A phenylalanine on a loop of the target, a cupin 2 conserved barrel domain-containing protein from Leotiomycetes, offered its aromatic ring to the first helix of a 78-residue minibinder.

Target sequence: MSDSKPQLPAQEPPYDPSRPFPDLQLLYNNRIPNCPGMSIVAFQVNFLPNASTPPHTHPGAFVSANVVSGYVFNKMNDDPMELFGPGETFTEHPGCRHTISDNASATEPAMIVATMIVDTKVVEMNGIHGLLVIDEKYRQMVQEAQQKSQGPRA

Starting binder: GKLSLSQIGLILLVNPEIYEEVIKVIKEAEKKGKSEEEIADEAAEKFISFDDDYDEDDKKVVYKDMEEFVKDYFMLQQ

Here is the predicted structure of the unmutated complex.
């Protein structure tokens, strides 16, 4: 029997910094000619099995996400956590707090493409920090957990 | 180009102070007309300066990862 589609858990999991941070791959950054002053920036987000993103915001970006493969949990603000699979999409308004952005599987990878529409000046001035800001509460624990596990790879 | 959150990118993402100092080095080296490789080396040296515990294998990783970071940084600048 196949169990390729995960189920929503009875309770939303707390953030666990021992879970892998997803890999963010910049796909493009383009100014939008018919929307002057705005840029569209796209990332491929690669979730290793069990990967989890700490709570964060996209300070000035409207986000559109498409699940390419695998399954992800998504929770914004106080809305219920939802499960998304291949071909499904979700959006995030600017300033939305992304409290869960996780691979729904402990054993299979997932991938999404996140497309962000943001003020060009914000990206130019702030780089990645204009697109993604990890909640201050979690920054030190994330660095300590990931840096300790990311020592030399031989 | 690609932007990946390697170990270096994650530290820069969660440490605005380190990020800001590394970017200053990148911008100053660009103004002096240095090559992308030279810029990445100087950025790597600045990054390494924030932690005395990096061993030689860590430093090799930083030099390698900083090459990709610098490319992606300039891509975000246009």
């Amino acid at each position: 029997m196949s169990d390729s589609k995960p189920q929503l858990p009875a309770q939303e999991p707390p953030y666990d910094p021992s879970r892998p941070f997803p890999d963010l791959q910049l796909l493009y950054n383009n100014r939008i000619p018919n929307c002057p002053g705005m840029s569209i920036v796209a990332f491929q987000v690669n979730f290793l099995p069990n990967a989890s993103t700490p709570p964060h915001t996209h300070p000035g970006a409207f986000v559109s996400a498409n699940v390419v493969s695998g399954y992800v949990f998504n929770k914004m603000n106080d809305d219920p956590m939802e499960l998304f699979g291949p071909g499904e999409t979700f959006t995030e308004h600017p300033g939305c707090r992304h409290t869960i952005s996780d691979n729904a599987s402990a054993t299979e990878p997932a991938m999404i493409v996140a497309t962000m529409i943001v003020d060009t000046k914000v990206v130019e001035m702030n780089g990645i920090h204009g697109l993604l800001v990890i909640d201050e509460k979690y920054r030190q624990m994330v660095q300590e957990a990931q840096q300790k596990s990311q020592g030399p790879r031989a | 180009g690609k932007l990946s959150l390697s170990q270096i990118g994650l530290i820069l993402l969660v440490n605005p102070e380190i990020y800001e100092e590394v970017i200053k080095v990148i911008k100053e080296a660009e103004k002096k007309g240095k090559s992308e490789e030279e810029i990445a080396d100087e950025a790597a040296e600045k990054f390494i300066s924030f932690d005395d515990d990096y061993d030689e294998d860590d430093k090799k990783v930083v030099y390698k990862d900083m090459e990709e970071f610098v490319k992606d940084y300039f891509m975000l600048q246009q």

That ring, target F21, lay against binder L10 and L13, while binder helix 4 met the target strand carrying L26, Y28 and N29. All structures and outcomes here were computed, and none was confirmed by experiment. Each mutant was made from the best design so far, called the template, and compared with it.

## Mutant 1: L5A and N15D

Binder L5, in helix 1, rested on target L24, and N15, in the following loop, hydrogen-bonded to target Q143. The prediction placed this mutant far below the template. No reliable binding arrangement emerged. Replacing a neutral amide with a charge beside Q143 may have hurt, but the two edits were not separated.

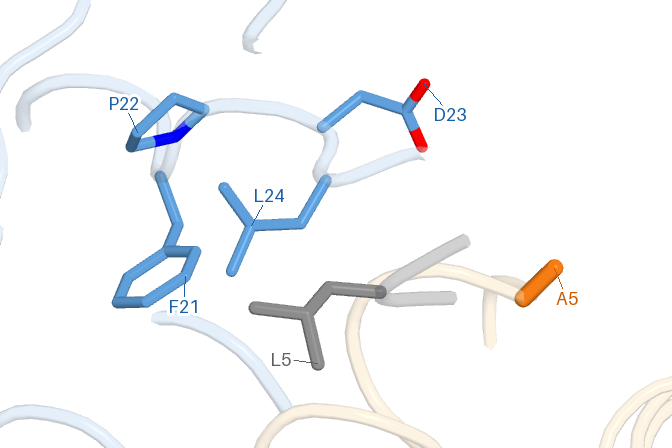
L5A overlaid on the template's pose near target F21 to L24, with the old side chain gray, the new one orange and target residues blue. Dashes in these pictures mark polar contacts in a single prediction; the text goes by what most predictions agree on, which may be fewer bonds.

## Mutant 2: M75N

Binder M75, in helix 4, lay against target L26 and Y28 and made a backbone hydrogen bond to N29. The M75N mutant was predicted to bind far less strongly than the template. Its placement was uncertain, but a short, polar asparagine was presumably a poor cover for leucine and tyrosine side chains.

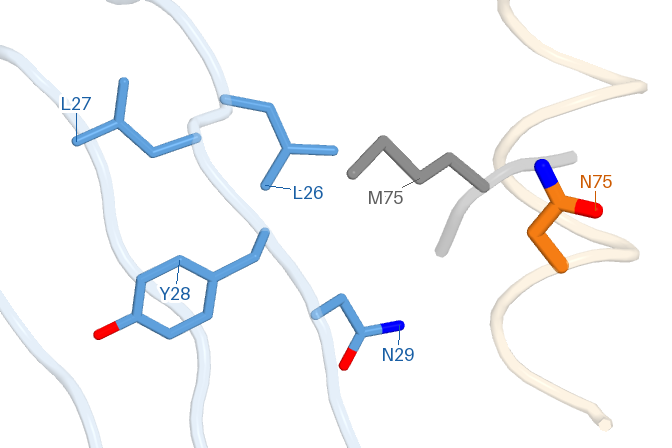
M75N beside target L26, L27, Y28 and N29.

## Mutant 3: L76M

Next along helix 4, L76 nestled among target L26, N29, V123 and G127, its backbone bonding to N29. Per the model, L76M probably lowered affinity. The new contacts could not be trusted. Since methionine is also hydrophobic, the result suggested that leucine's branched shape mattered.

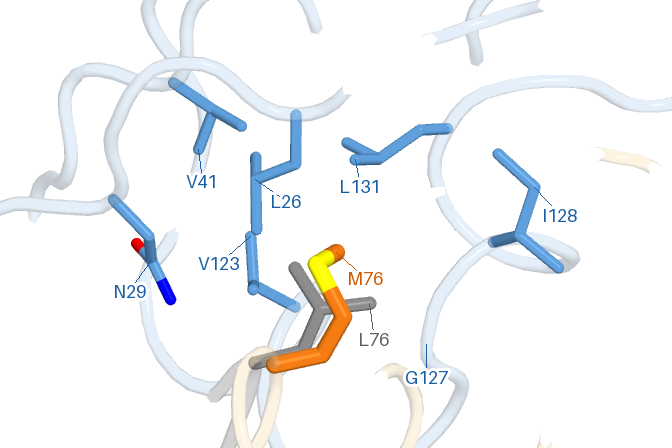
L76M among target L26, N29, V123 and G127.

## Mutant 4: L5S

This edit put a small polar residue in place of the binder leucine touching target L24. The calculation ranked L5S above the template, and it was carried forward. S5 had no lasting partner, but the binder shifted: its S4 hydrogen-bonded to target Q150, and its Q78 backbone to target R31. The benefit may have come from this repositioning.

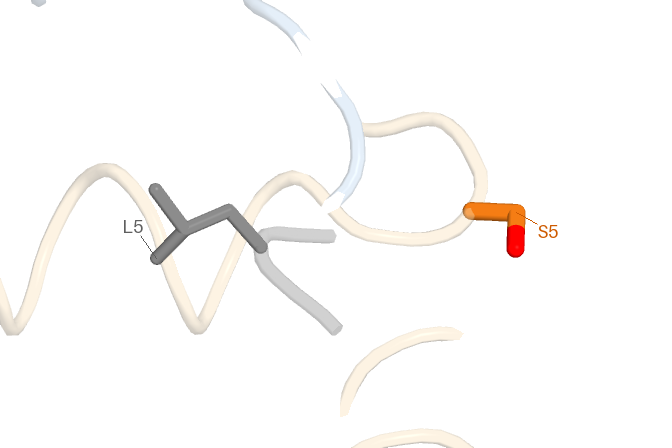
L5S, with the previous binder overlaid on the new pose.

## Mutant 5: Q7E and E68R

Binder Q7, in helix 1, leaned on target Q150, while E68, in helix 4, had no regular partner. The mutant was predicted to bind far more strongly, and both edits entered the template.

R68 formed a salt bridge with target D23, whereas E7 made no persistent contact. Binder S6 gained contacts with target F21 and D23, and binder V14 with target V142, while S4 let go of target Q150 and L10 of target Q146. Turning a negative charge positive near D23 was the likeliest explanation, although Q7E may have contributed.

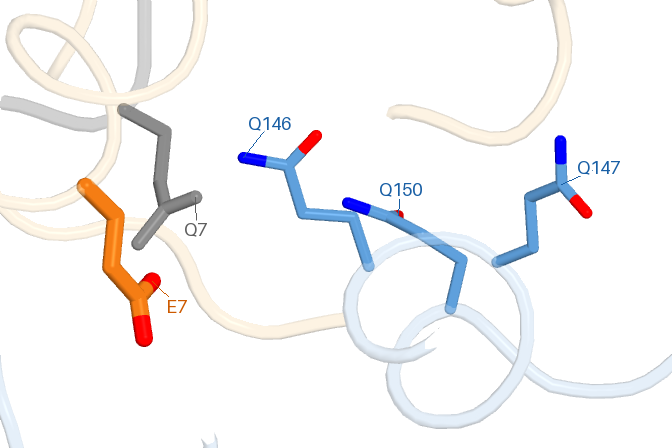
Q7E near target Q146, Q147 and Q150.

## Mutant 6: D53L and R68N

Binder loop residue D53 grazed target P152 and R153, and R68 held the bridge to target D23. According to the model, the pair probably reduced affinity. L53 settled against target R153 and binder M75 against target Y28, but N68 lost hold of the target. The added packing apparently did not repay the missing charge pair.

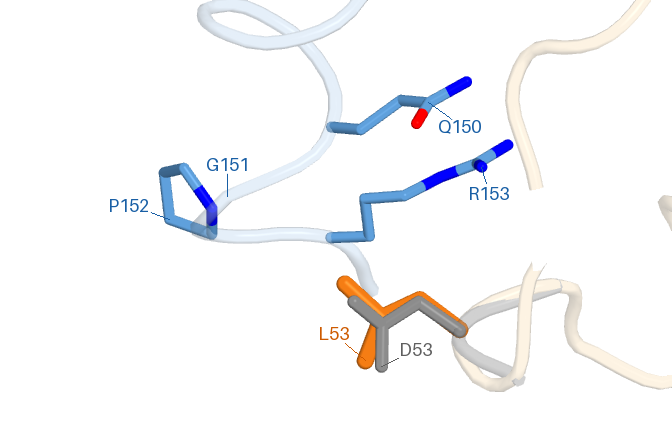
D53L beside target Q150, G151, P152 and R153.

## Mutant 7: G1K and D72P

G1, at the binder's amino terminus, had no stable contact, and D72, in helix 4, touched target L26. The prediction put this mutant far below the template. K1 only brushed target S149 and P72 still met L26, but binder Q77 lost its hydrogen bond to the target E124 backbone. Proline lacks the amide hydrogen that helices use, so it may have distorted helix 4.

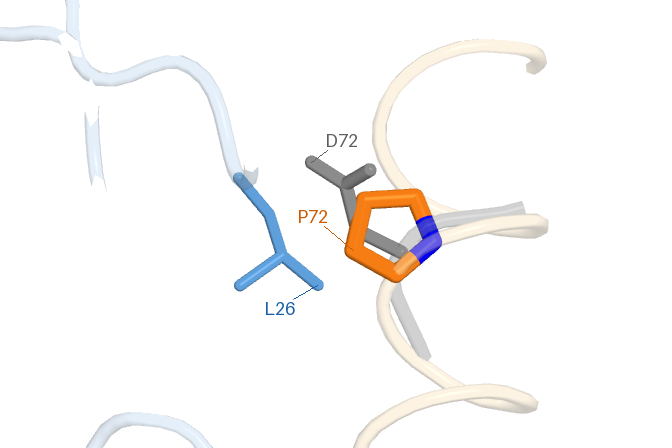
D72P next to target L26.

## Mutant 8: V14E and M75K

Binder V14, ending helix 1, sat against target R139, V142 and Q143, with a backbone bond to Q143. Binder M75 contacted target L26 and N29. Modelled binding was far weaker than the template's, and no dependable complex was found. Both edits put charges where nonpolar side chains had packed, and either could have been costly to shield from water.

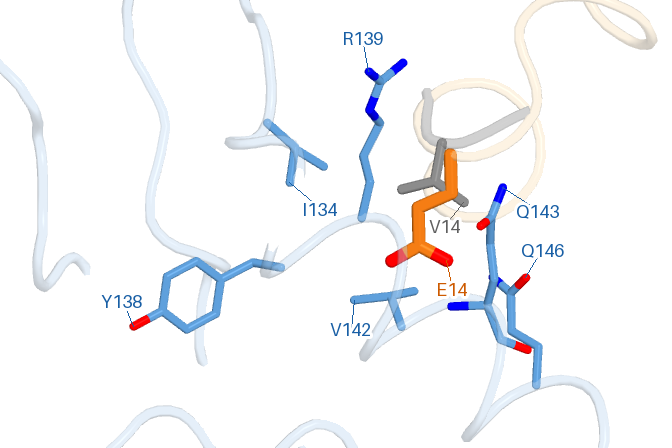
V14E overlaid on the template's pose near target I134, R139, V142 and Q143.

## Mutant 9: S6M and D72V

Binder S6, in helix 1, hydrogen-bonded to the target F21 backbone and touched D23, while binder D72 lay on target L26. Per the model, these edits probably cut affinity sharply. The binder could not be placed with confidence. Methionine lacks serine's hydroxyl and valine is a poor helix former, so either might have been responsible.

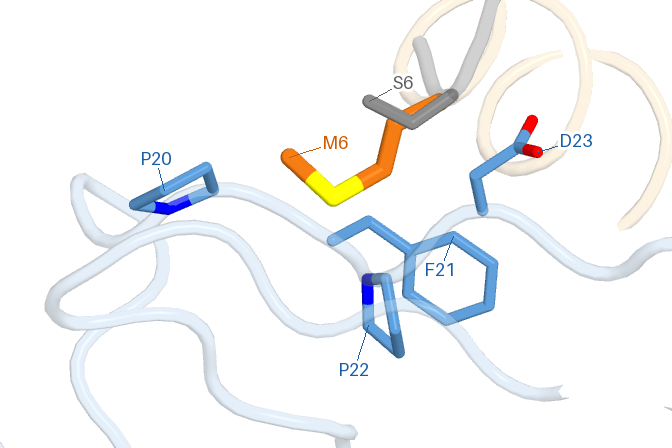
S6M overlaid on the template's pose near target P20, F21, P22 and D23.

## Mutant 10: L10N and L76N

Binder L10 touched target F21 and V142, and L76 filled its niche by target L26 and V123. The calculation left this mutant far behind the template, without a credible pose. Asparagine is close to leucine in size but polar, so hydrophobic packing probably suffered at one or both patches.

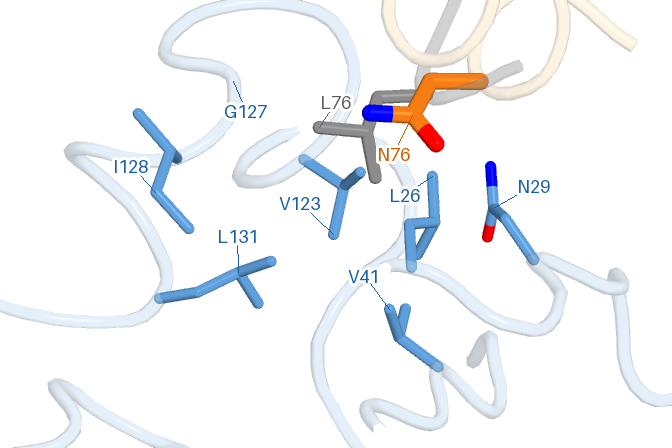
L76N overlaid on the template's pose among target L26, N29, V123 and G127.

## Mutant 11: I11R and D53S

Binder I11, in helix 1, scarcely reached target Q146, and D53 skimmed target P152 and R153. The mutant was expected to bind about as strongly as the template, which was retained. R11 lay against Q146, and S53 lightly touched target Q150. Both positions seemed peripheral, though opposing effects could have cancelled.

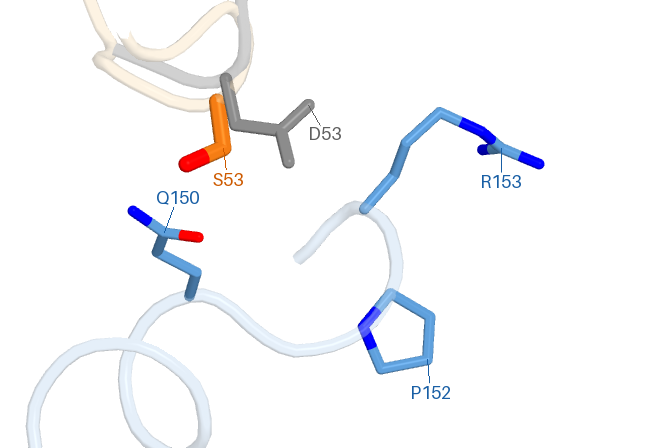
D53S near target Q150, P152 and R153.

## Mutant 12: V14D

Here the binder valine facing target R139, V142 and Q143 was changed alone. The model indicated a large drop in affinity and gave no trustworthy arrangement. Despite the positive R139 nearby, both mutants with an acid at position 14 fared badly, suggesting that this spot called for nonpolar packing.

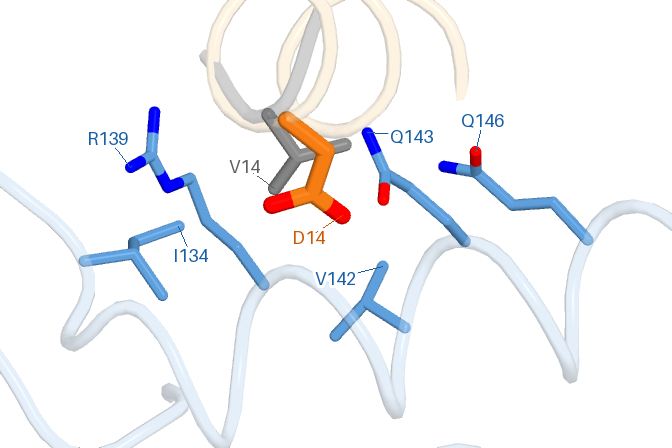
V14D overlaid on the template's pose near target I134, R139, V142 and Q143.

## Mutant 13: S6W and Y54H

Binder S6 bonded to the target F21 backbone, and loop residue Y54 just reached target Q150. The prediction set this mutant far below the template. W6 spread over target F21, D23 and L24 and bonded to the L24 backbone instead, while H54 had no steady partner. These broader contacts did not explain the loss, although both mutants that enlarged S6 ranked poorly.

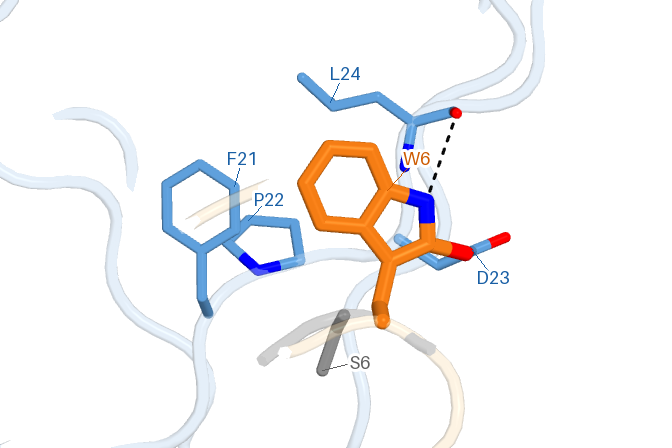
S6W beside target F21, P22, D23 and L24.

## Mutant 14: G9Q and D65E

Neither G9, in binder helix 1, nor D65, in helix 4, consistently touched the target. The mutant was predicted to bind more strongly and became the template. Q9 rested on target L24 and hydrogen-bonded to its backbone, E65 stayed unengaged, and binder D53 gained packing against target R153. Glutamine's reach plausibly supplied the gain, though it was not tested alone.

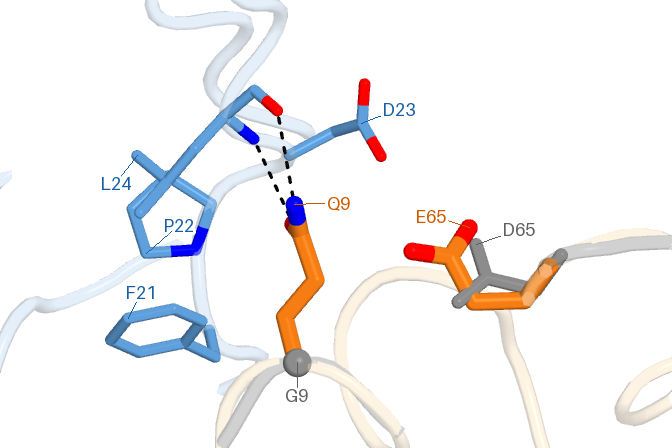
G9Q and D65E, shown with target F21, P22, D23 and L24.

## Mutant 15: L10F and L13M

Both binder leucines touched target F21, with L10 also meeting target V142 and L13 meeting target I128, L132 and I134. Per the model, the edits probably lowered affinity. F10 added target P54 and I134, but M13 lost F21 and I134, and binder Y19 parted from target I128. The larger ring may have crowded its neighbour, or methionine may have fitted less well.

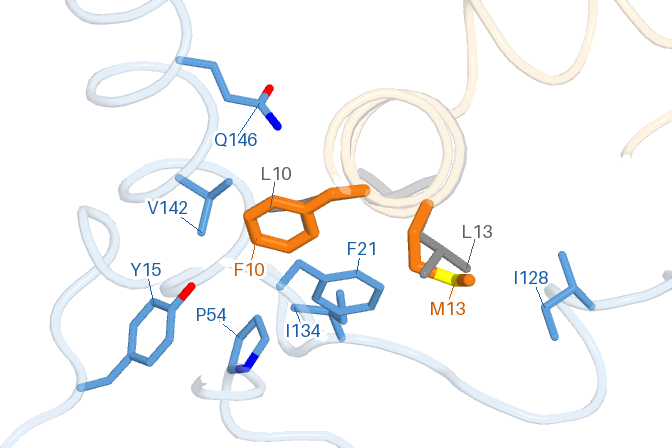
L10F and L13M among target F21, P54, I128, I134 and V142.

## Mutant 16: R68K

This edit kept the positive charge of the binder residue paired with target D23. The calculation placed R68K below the template. K68 preserved the salt bridge and bonded to the target L24 backbone, and binder Q9 gained a bond to D23. However, binder L13 and Y19 lost target I128, and D53 lost its packing on target R153. The shorter lysine perhaps reached its partner at the expense of packing elsewhere.

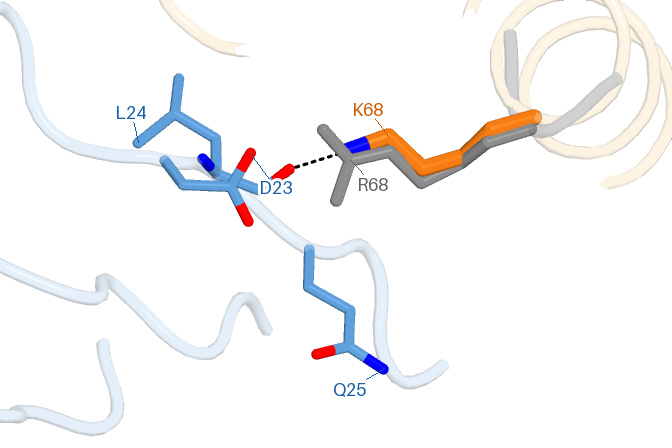
R68K beside target D23, L24 and Q25.

## What the predictions favored

The best design was mutant 14, carrying L5S, Q7E, G9Q, D65E and E68R. It ranked far above the start, with a confidently predicted interface.

Final binder: GKLSSSEIQLILLVNPEIYEEVIKVIKEAEKKGKSEEEIADEAAEKFISFDDDYDEDDKKVVYKEMERFVKDYFMLQQ

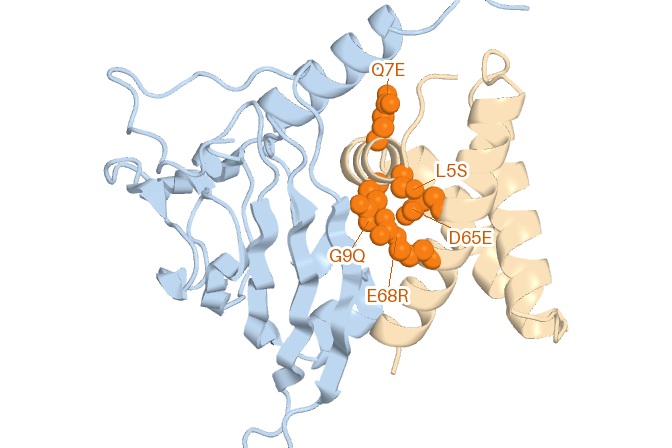
The whole final complex, with the target pale blue, the binder pale orange and side chains that differ from the start as orange spheres.

The predictions favored two hydrophobic anchors. In binder helix 1, L10, L13 and V14 covered target F21, I128, L132, I134 and V142. In helix 4, M75 and L76 covered target L26, Y28 and V123.

Around these, the preferred binder had small serines at positions 5 and 6, a glutamine at 9 reaching the target L24 backbone, and arginine rather than lysine at 68, facing target D23. Binder N15 bonded to target Q143, and the acidic loop from D51 to D53 met target Q150 and R153, although position 53 appeared tolerant.

The predictions argued against acids at binder position 14, polar or charged residues at 75, and even a conservative swap of L76. On the weaker evidence of paired edits, they also discouraged replacing L10 or L13, adding bulk at 6, an acid at 15, and proline or valine at 72.